Interviewer: The target is ATP synthase subunit delta from Fructilactobacillus: MSLSKLDVAKNYSKALYEALENENSIDKGKADLDAIKIVFDNDPELAAALNGVSLDTQQKETLLNPLIDGATSEYVRNLINMLFDYGRISDLVAVIDEFDKLYNQKNGIVKAEAVTAVPLDEDEKSKLAQSLGKRINAKKVELSTKINPDIIGGVILKSSDVVYDGSIRTKIEQVKRLLLK

The starting antibody Fv, numbered sequentially along each chain, is: VH: EVQLQESGPSLVKPSQTLSLTCSVTGDSSSSNRLSWIRKFPGNKLEYMGYIDYNGYTYYHPSLKSRISITRDTSKNQHYLQLSSVTTEDTATYYCANGRDDYWGEGTLVTVSA VL: DIVLTQSPATLSVTPGDSVSLSCRASQSIDQILHWYQQKSHESPRLLIKYASELASGIPSRFSGSGSGTDFTLSINSVETEDFGMYFCQQFLLLPPTFGGGTKLEIK

Predicted structure:
């Protein structure tokens, strides 16, 4: 009998967050999870190997050891070992993603993507993050950037809940729609 | 098959350090942790802490200032030290391997003046 | 710390009866719970892993169920060798914790 991947991710991320909160070590645990996520992002074959059937338990354990060695939080190490022992290590990335959602929600952090026709410098990124933060009432906006010349100019700001499209391309389409009515 | 055996003194005086050894035999394959658990009079069990195969430790917060769990992998031995004991530390002490899958026989330690 | 409450404290039965032992957690622990048996003068023996998985070498008359906060250990047709103490343990959150135990006794 097994829980769904989403159920596991939500339950264990909440339990981990509460454990870290009780020990005033949320930021330490967050840093550990971020580092683990980077390893998985940089090595897509790692997730496939852990999820597959080609490696035995000992071989999978060997792949996990660097993650355990890199973690500074005993609660993060316990989570990794517990998921492995339970046979749900394939859910680890999903647990990290749900933990990130809880962390951002609790700290008023909104992650957003800025799509621009040309690269933004750091001052421009900061101003955009500040402007979006005021608009959506967030304590902090963590901005990633993407270049798409097809928007012609301006900026598209995307978050999980909000899209603000100030691109010139969209402005032109809006004027076209008004003229046709 | 994994076999675990606790050893050490059965009587310790208050304020002294309780020192126990867990010897692991019968299986050279590693487990990812070795735990110390104690059972008080009245059948209450308390998880004291562990050391994993990488050497990372965890200690129960109530014991953190007085407990040490170490190991000697060349001897397949693990050690528990609990300093500044009182009569309230009187218990049967167990070591357990894995996720507490295999337990030793336990050793009764009495703390008495 | 997560508190595990076992009930009843003592359960008196005749061999051949079927019984259920309860363990309730103070907060959700999903299925991250083990059941142990400890007979007089013996070490604890793992019976059930992860609320419902029978441990190696354990007779099929033992079974476990539950998720979240409410867990049950069932013994179909109790045998004389089954009398003793039964403990539940959670290990989702550190520190791992144990229930107070249920004594299964004859008659």
């Amino acid at each position: 009998m097994s829980l769904s991947k989403l159920d596991v991710a939500k339950n264990y991320s909440k339990a981990l967050y509460e454990a870290l909160e009780n020990e005033n070590s949320i930021d330490k645990g967050k840093a550990d999870l971020d580092a683990i996520k980077i390893v998985f992002d940089n090595d897509p074959e790692l997730a496939a190997a852990l999820n597959g059937v080609s490696l035995d338990t000992q071989q999978k354990e060997t792949l996990l050891n660097p993650l355990i060695d890199g973690a500074t939080s005993e609660y993060v190490r316990n989570l990794i070992n517990m998921l492995f022992d339970y046979g749900r290590i394939s859910d680890l990335v999903a647990v990290i993603d749900e933990f990130d959602k809880l962390y951002n929600q609790k700290n008023g952090i909104v992650k957003a993507e800025a799509v621009t026709a040309v690269p933004l410098d750091e001052d421009e990124k900061s101003k955009l993050a500040q402007s979006l933060g005021k608009r959506i009432n967030a304590k902090k906006v963590e901005l990633s950037t993407k270049i798409n010349p097809d928007i012609i100019g301006g900026v598209i700001l995307k978050s999980s809940d909000v899209v603000y499209d100030g691109s010139i391309r969209t402005k032109i389409e809006q004027v076209k729609r008004l003229l046709l009515k | 098959e994994v076999q675990l055996q606790e050893s050490g003194p059965s009587l310790v005086k208050p304020s002294q350090t309780l020192s126990l050894t867990c010897s692991v035999t019968g299986d050279s394959s590693s487990s990812n942790r070795l735990s110390w658990i104690r059972k008080f009079p009245g059948n209450k069990l308390e998880y004291m802490g562990y050391i994993d195969y990488n050497g990372y430790t965890y200690y129960h917060p109530s014991l953190k200032s007085r407990i040490s769990i170490t190991r000697d992998t060349s001897k397949n031995q693990h050690y528990l030290q609990l300093s500044s004991v009182t009569t309230e530390d009187t218990a049967t002490y167990y070591c357990a391997n894995g996720r507490d899958d295999y337990w030793g026989e336990g050793t009764l330690v009495t703390v008495s003046a | 710390d997560i508190v595990l409450t076992q009930s009843p404290a003592t359960l008196s039965v005749t061999p051949g009866d079927s019984v259920s032992l309860s363990c309730r957690a103070s907060q959700s622990i999903d299925q991250i719970l083990h059941w142990y048996q400890q007979k007089s003068h013996e070490s604890p023996r793992l019976l059930i892993k992860y609320a419902s998985e029978l441990a190696s070498g354990i007779p099929s008359r033992f079974s476990g169920s539950g998720s979240g906060t409410d867990f049950t250990l069932s013994i179909n047709s109790v045998e004389t060798e089954d009398f003793g103490m039964y403990f539940c343990q959670q290990f989702l959150l550190l520190p791992p914790t144990f229930g107070g135990g249920t004594k299964l006794e004859i008659k």

Designer: All structures and binding effects here are computed, not measured, and may be mistaken.

Interviewer: What happens with VH N32Y, VH Y58K and VL L94A together?

Designer: VH N32 has no steady contact, VH Y58 rests against the target's E74, and VL L94 against its E74, Y75 and N78. The modelled interaction gets much weaker, with no reliable pose. Lost packing may contribute, but the replacements can't be judged separately.

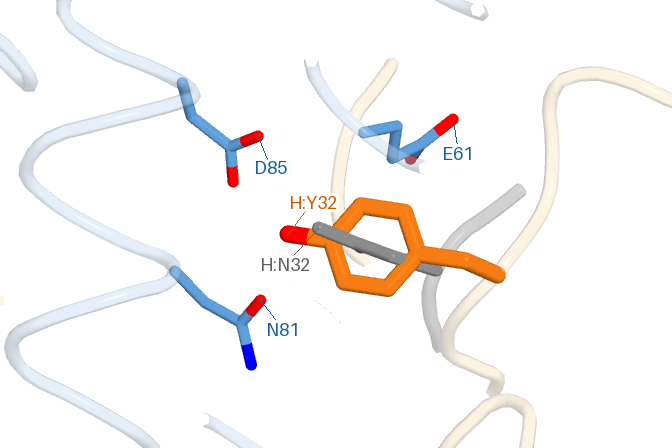
VH N32Y near the target's E61, N81 and D85, with the old side chain gray, the new one orange and target residues blue. The close-ups each come from a single predicted structure, whose polar contacts are dashed; the description keeps to bonds found in a majority of the models.

Interviewer: And VH T57E alone?

Designer: This CDR-H2 threonine only grazes the target's E74 and R77. The mutant is predicted to bind far more weakly and finds no convincing placement. Repulsion from E74 is possible, though such faint contacts explain little.

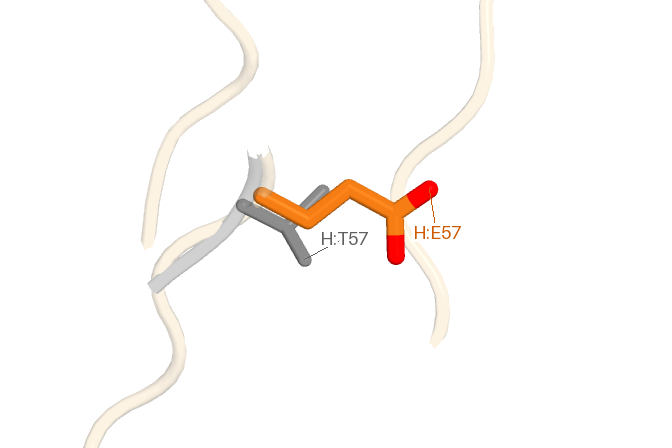
VH T57E, with no target residue close enough to draw.

Interviewer: What about its neighbour, with VH Y56D?

Designer: The tyrosine hydrogen-bonds to the backbone of the target's D69 and lies against D69 and R77. The result is a large predicted loss, without a dependable pose. Aspartate probably offers too little surface and brings negative charge toward D69.

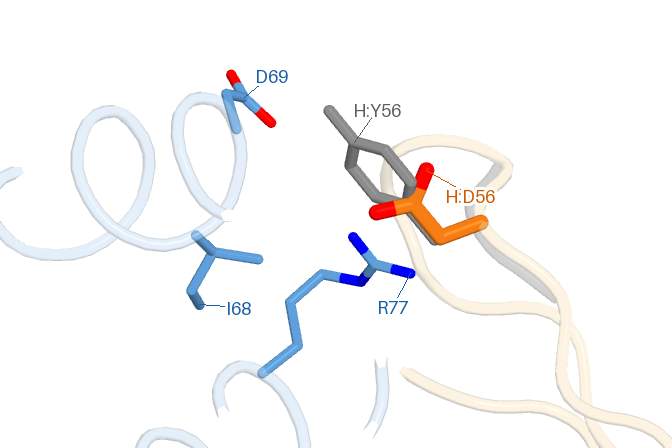
VH Y56D beside the target's I68, D69 and R77.

Interviewer: How do VH N54I, VL D30E and VL Y50H fare?

Designer: On the target, VH N54 hydrogen-bonds to D69, VL D30 touches Y12, and VL Y50 meets Y86 and bonds to the D85 backbone. The combination is predicted to impair binding severely, and no pose is trustworthy. Isoleucine's side chain cannot hydrogen-bond, which may be part of the reason.

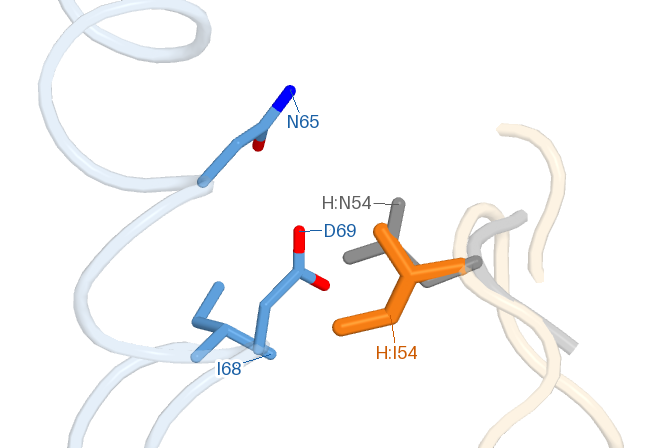
VH N54I beside the target's N65, I68 and D69.

Interviewer: What does VH Y50T do?

Designer: The tyrosine, in CDR-H2, merely brushes the target's E74 and N78. The modelled interaction gets stronger, and this mutant becomes the incumbent. Threonine hardly reaches the target's D85, but the pose shifts: VH R33 gains a salt bridge to the target's E61, a hydrogen bond to N81 and packing on F84. VH R99 loses its salt bridge, VH Y58 its packing and VL Q27 its hydrogen bond. The benefit seems to come from repositioning.

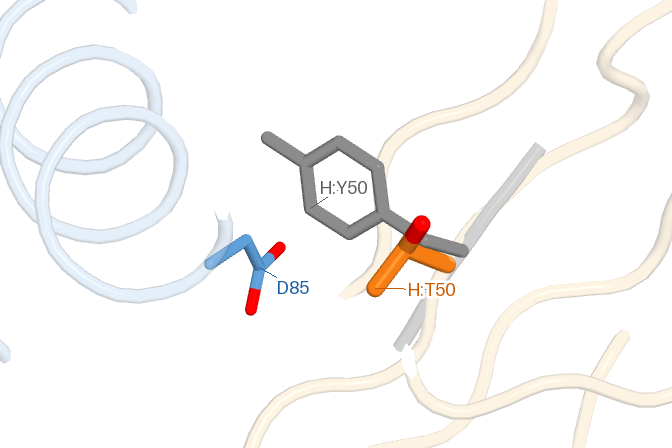
VH Y50T near the target's D85, with the old binder laid onto the new pose.

Interviewer: Suppose we add VH D100Q, VL F91L and VL L94E?

Designer: VH D100 hydrogen-bonds to the target's T57. VL F91 lies against the target's Y86 and bonds through its backbone to Y12, while VL L94 touches N78 and M82. This mutant is predicted to bind more weakly. VL E94 bonds to the target's N78, but VH Q100 has no steady partner and VL L91 makes only glancing contact. The pose moves and VH R33 loses its bridge to the target's E61. Reduced hydrophobic packing may also matter.

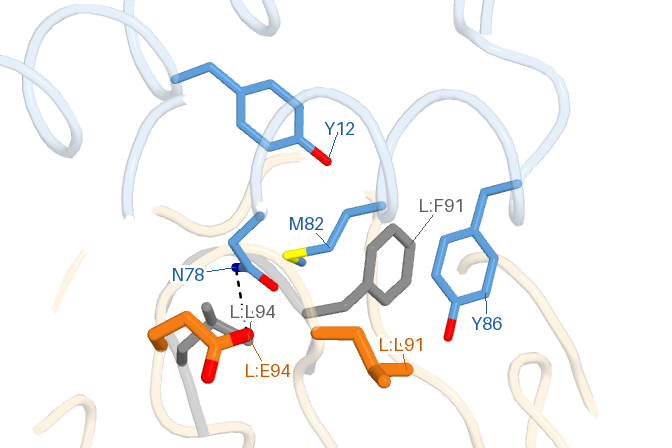
VL L94E and F91L with the target's Y12, N78, M82 and Y86.

Interviewer: And VH N32L, VH N54H and VL F91W?

Designer: VH N32 has no stable partner, VH N54 hydrogen-bonds to the target's D69 and N65 backbone, and VL F91 meets the target's Y12 and Y86. The predicted loss is large. The leucine stays unengaged, the histidine bonds to the target's N65 but not D69, and the tryptophan just skims N78. VH R33 also loses its links to the target's E61 and F84, so the bulkier residues may disturb the wider fit.

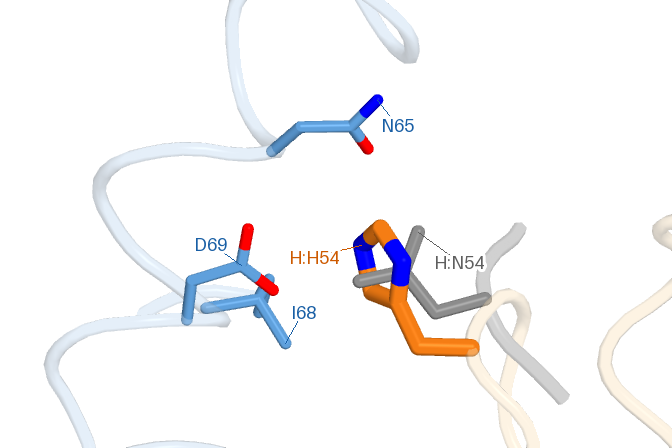
VH N54H with the target's N65, I68 and D69.

Interviewer: What comes of VH S28E, VH R33Q and VL E53K?

Designer: VH S28 grazes the target's Q58, and VL E53 has no lasting contact. VH R33 forms salt bridges with the target's E61 and D85, bonds to N81 and rests on F84. The modelled interaction gets far weaker, leaving the pose unresolved. Losing the arginine's charge is a plausible cause, though not isolated here.

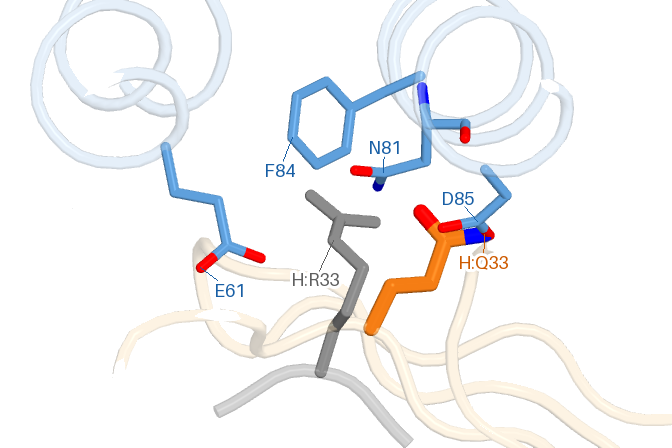
VH R33Q near the target's E61, N81, F84 and D85.

Interviewer: How about VH Y53N?

Designer: This CDR-H2 tyrosine sits against the target's E61 and N65. The replacement is predicted to improve binding and joins VH Y50T in the incumbent. Asparagine still touches E61 and hydrogen-bonds to N65. VH R33 gains packing on the target's D85, while VL Q31 leaves the target's L3. A compact amide seems to suit this polar patch.

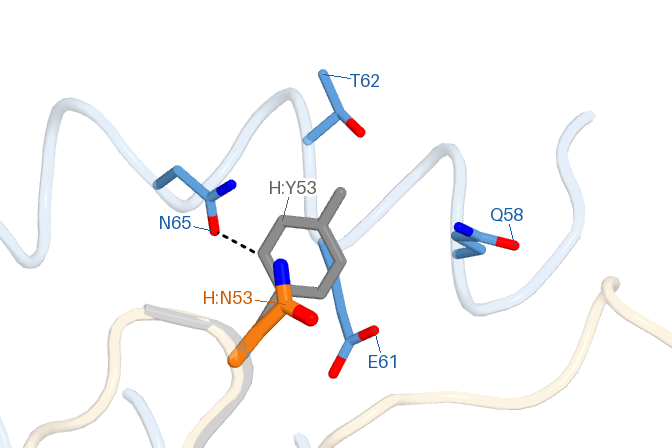
VH Y53N with the target's Q58, E61, T62 and N65.

Interviewer: Then VH T50Y, restoring the tyrosine, with VH D52F and VL L93F?

Designer: VH T50 scarcely touches the target's D85, VH D52 hydrogen-bonds to the target's N81, and VL L93 rests on its A15. The mutant is predicted to bind more tightly and takes over as incumbent, retaining VH N53. In a shifted pose, VH Y50 bonds to the target's N78 and covers M82, VH F52 lies against N81 and M82, and VL F93 spans K14, A15 and E18. VH R33 trades the target's N81 and F84 for M82. Burying that methionine plausibly helps, but no single replacement can take the credit.

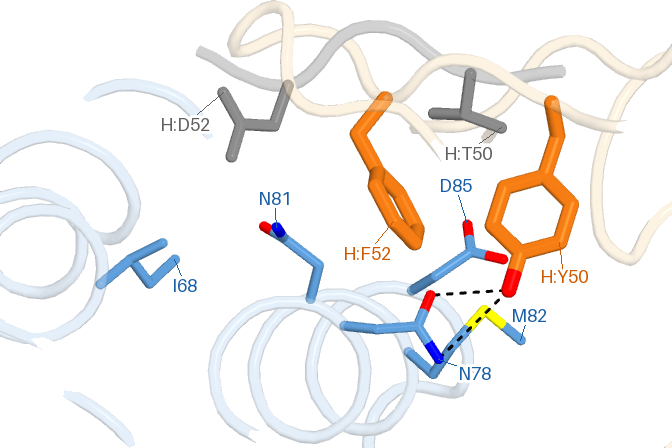
VH D52F and T50Y with the target's N78, N81, M82 and D85.

Interviewer: What follows from VH F52D, VH Y56S and VL A51V?

Designer: VH F52 covers the target's N81 and M82. VH Y56 rests on the target's I68 and R77 and bonds to D69, while VL A51 has no regular contact. This is predicted to impair binding heavily, with no credible pose. Earlier incumbents tolerate VH D52, but giving up both rings probably removes too much packing.

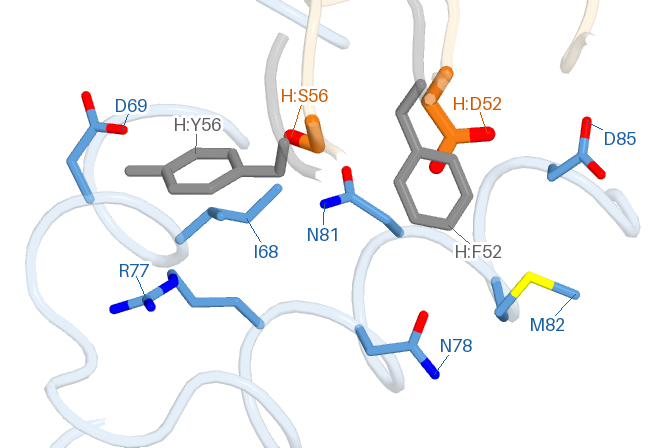
VH Y56S and F52D near the target's D69, R77, N81 and M82.

Interviewer: And VH F52W with VL D30L and VL L94F?

Designer: VH F52 sits on the target's N81 and M82. VL D30 bonds to the target's N11 but lies near the like-charged D7, and VL L94 touches the target's Y75. A large predicted loss follows. The tryptophan adds a bond to the target's N78, the leucine meets L3, D7 and N11, and the phenylalanine reaches M82. However, VH R33 and VH Y50 come off the target's M82, and the arginine's bridge to D85 breaks. The larger rings may crowd them out.

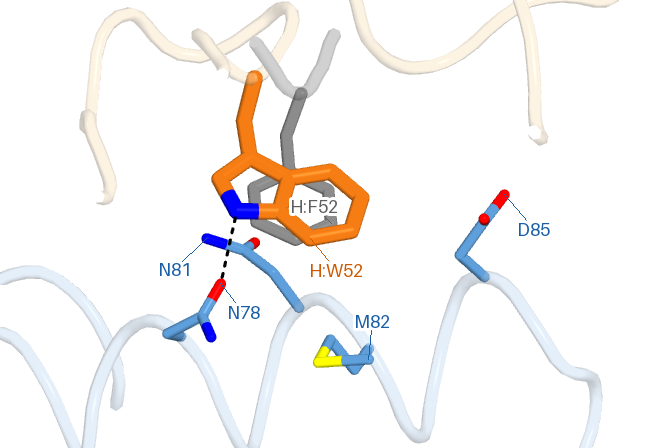
VH F52W with the target's N78, N81, M82 and D85.

Interviewer: How does the mutant with VH F52N, VH Y56S and VL L92N do?

Designer: The VH rings cover the target's N81, M82, I68 and R77, and VL L92 nestles against the target's N11, Y12 and A15. The modelled interaction gets much weaker, and the placement is uncertain. Small polar residues probably cannot replace so much nonpolar surface.

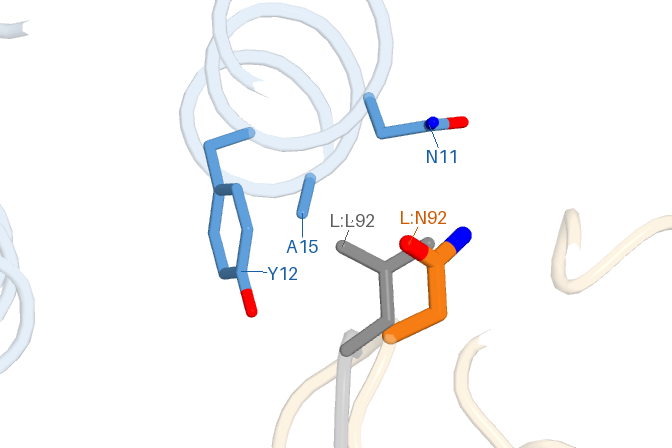
VL L92N near the target's N11, Y12 and A15.

Interviewer: What about VH F52Y, VH Y56L and VL F91L?

Designer: Both phenylalanines touch the target's M82, and VH Y56 meets the target's I68, D69 and R77. The mutant is predicted to bind far more weakly, with no settled pose. Hydrophobicity alone may not suffice, since leucine lacks both the flat ring and the tyrosine's hydroxyl, but the individual effects are unknown.

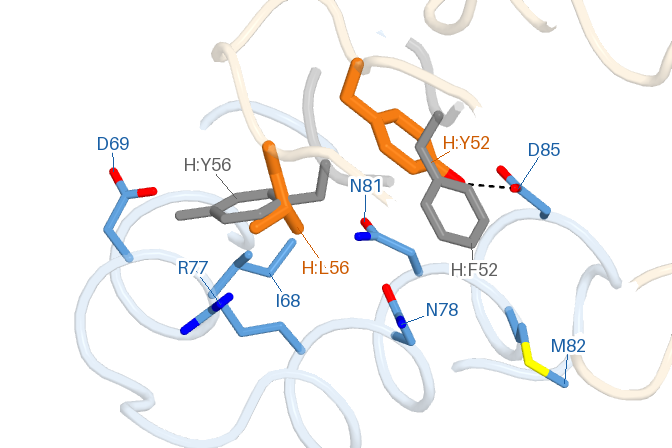
VH Y56L and F52Y near the target's I68, D69, R77 and M82.

Interviewer: And VH R33L by itself?

Designer: This CDR-H1 arginine lies along the target's M82 and forms a salt bridge with D85. The predicted loss is severe, and no reliable pose emerges. Leucine could supply packing, so the arginine's charge and reach are probably what count.

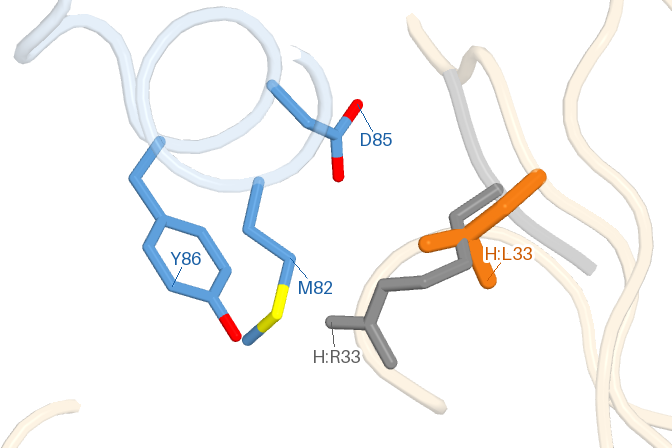
VH R33L near the target's M82, D85 and Y86.

Interviewer: What happens with VH R33P, VH Y56F and VL F93L?

Designer: VH R33 bridges to the target's D85, VH Y56 bonds to its D69, and VL F93 covers its K14, A15 and E18. The replacements are predicted to impair binding greatly, leaving the pose in doubt. Losing the arginine could be enough, so the tyrosine's hydroxyl isn't tested separately.

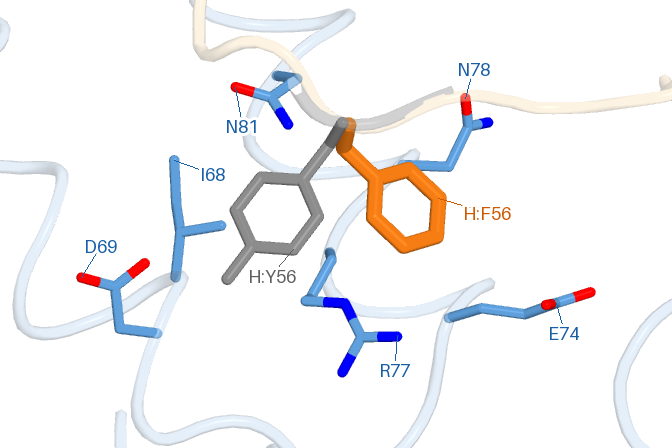
VH Y56F near the target's I68, D69 and R77.

Interviewer: Which design comes out best overall?

Designer: The incumbent with VH D52F, VH Y53N and VL L93F, and with VH Y50 restored. It has a confident modelled interface and is predicted to bind far more tightly than the start: VH: EVQLQESGPSLVKPSQTLSLTCSVTGDSSSSNRLSWIRKFPGNKLEYMGYIFNNGYTYYHPSLKSRISITRDTSKNQHYLQLSSVTTEDTATYYCANGRDDYWGEGTLVTVSA VL: DIVLTQSPATLSVTPGDSVSLSCRASQSIDQILHWYQQKSHESPRLLIKYASELASGIPSRFSGSGSGTDFTLSINSVETEDFGMYFCQQFLFLPPTFGGGTKLEIK

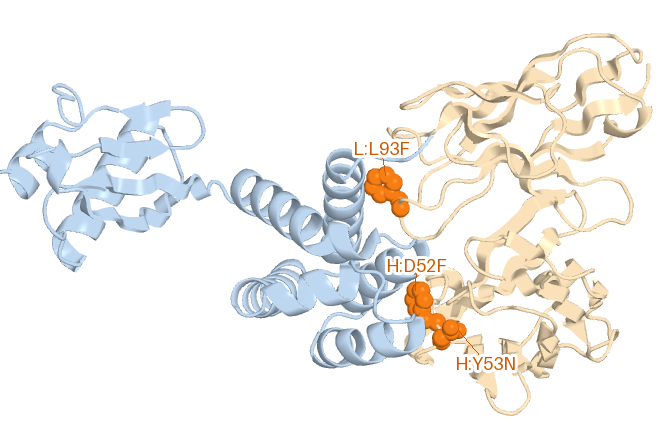
The final complex, target pale blue and binder pale orange, with side chains that differ from the start as orange spheres.

Interviewer: So what does this target want from a binder?

Designer: The predictions favor arginine at VH 33 facing the target's D85, tyrosine at VH 56 against its I68, D69 and R77, and asparagine at VH 53. Single replacements support those choices. With less direct evidence, they favor VH Y50, VH F52 and VL F91 around the target's M82, VH N54 bonding to its N65 and N81, and hydrophobic VL L92, F93 and L94 along its Y12, A15 and Y75.

They argue against acidic residues at VH 56 or 57, removing the arginine, and stripping several packing side chains at once. Extra bulk near the target's M82 also looks risky, because new contacts there can come at the expense of existing ones.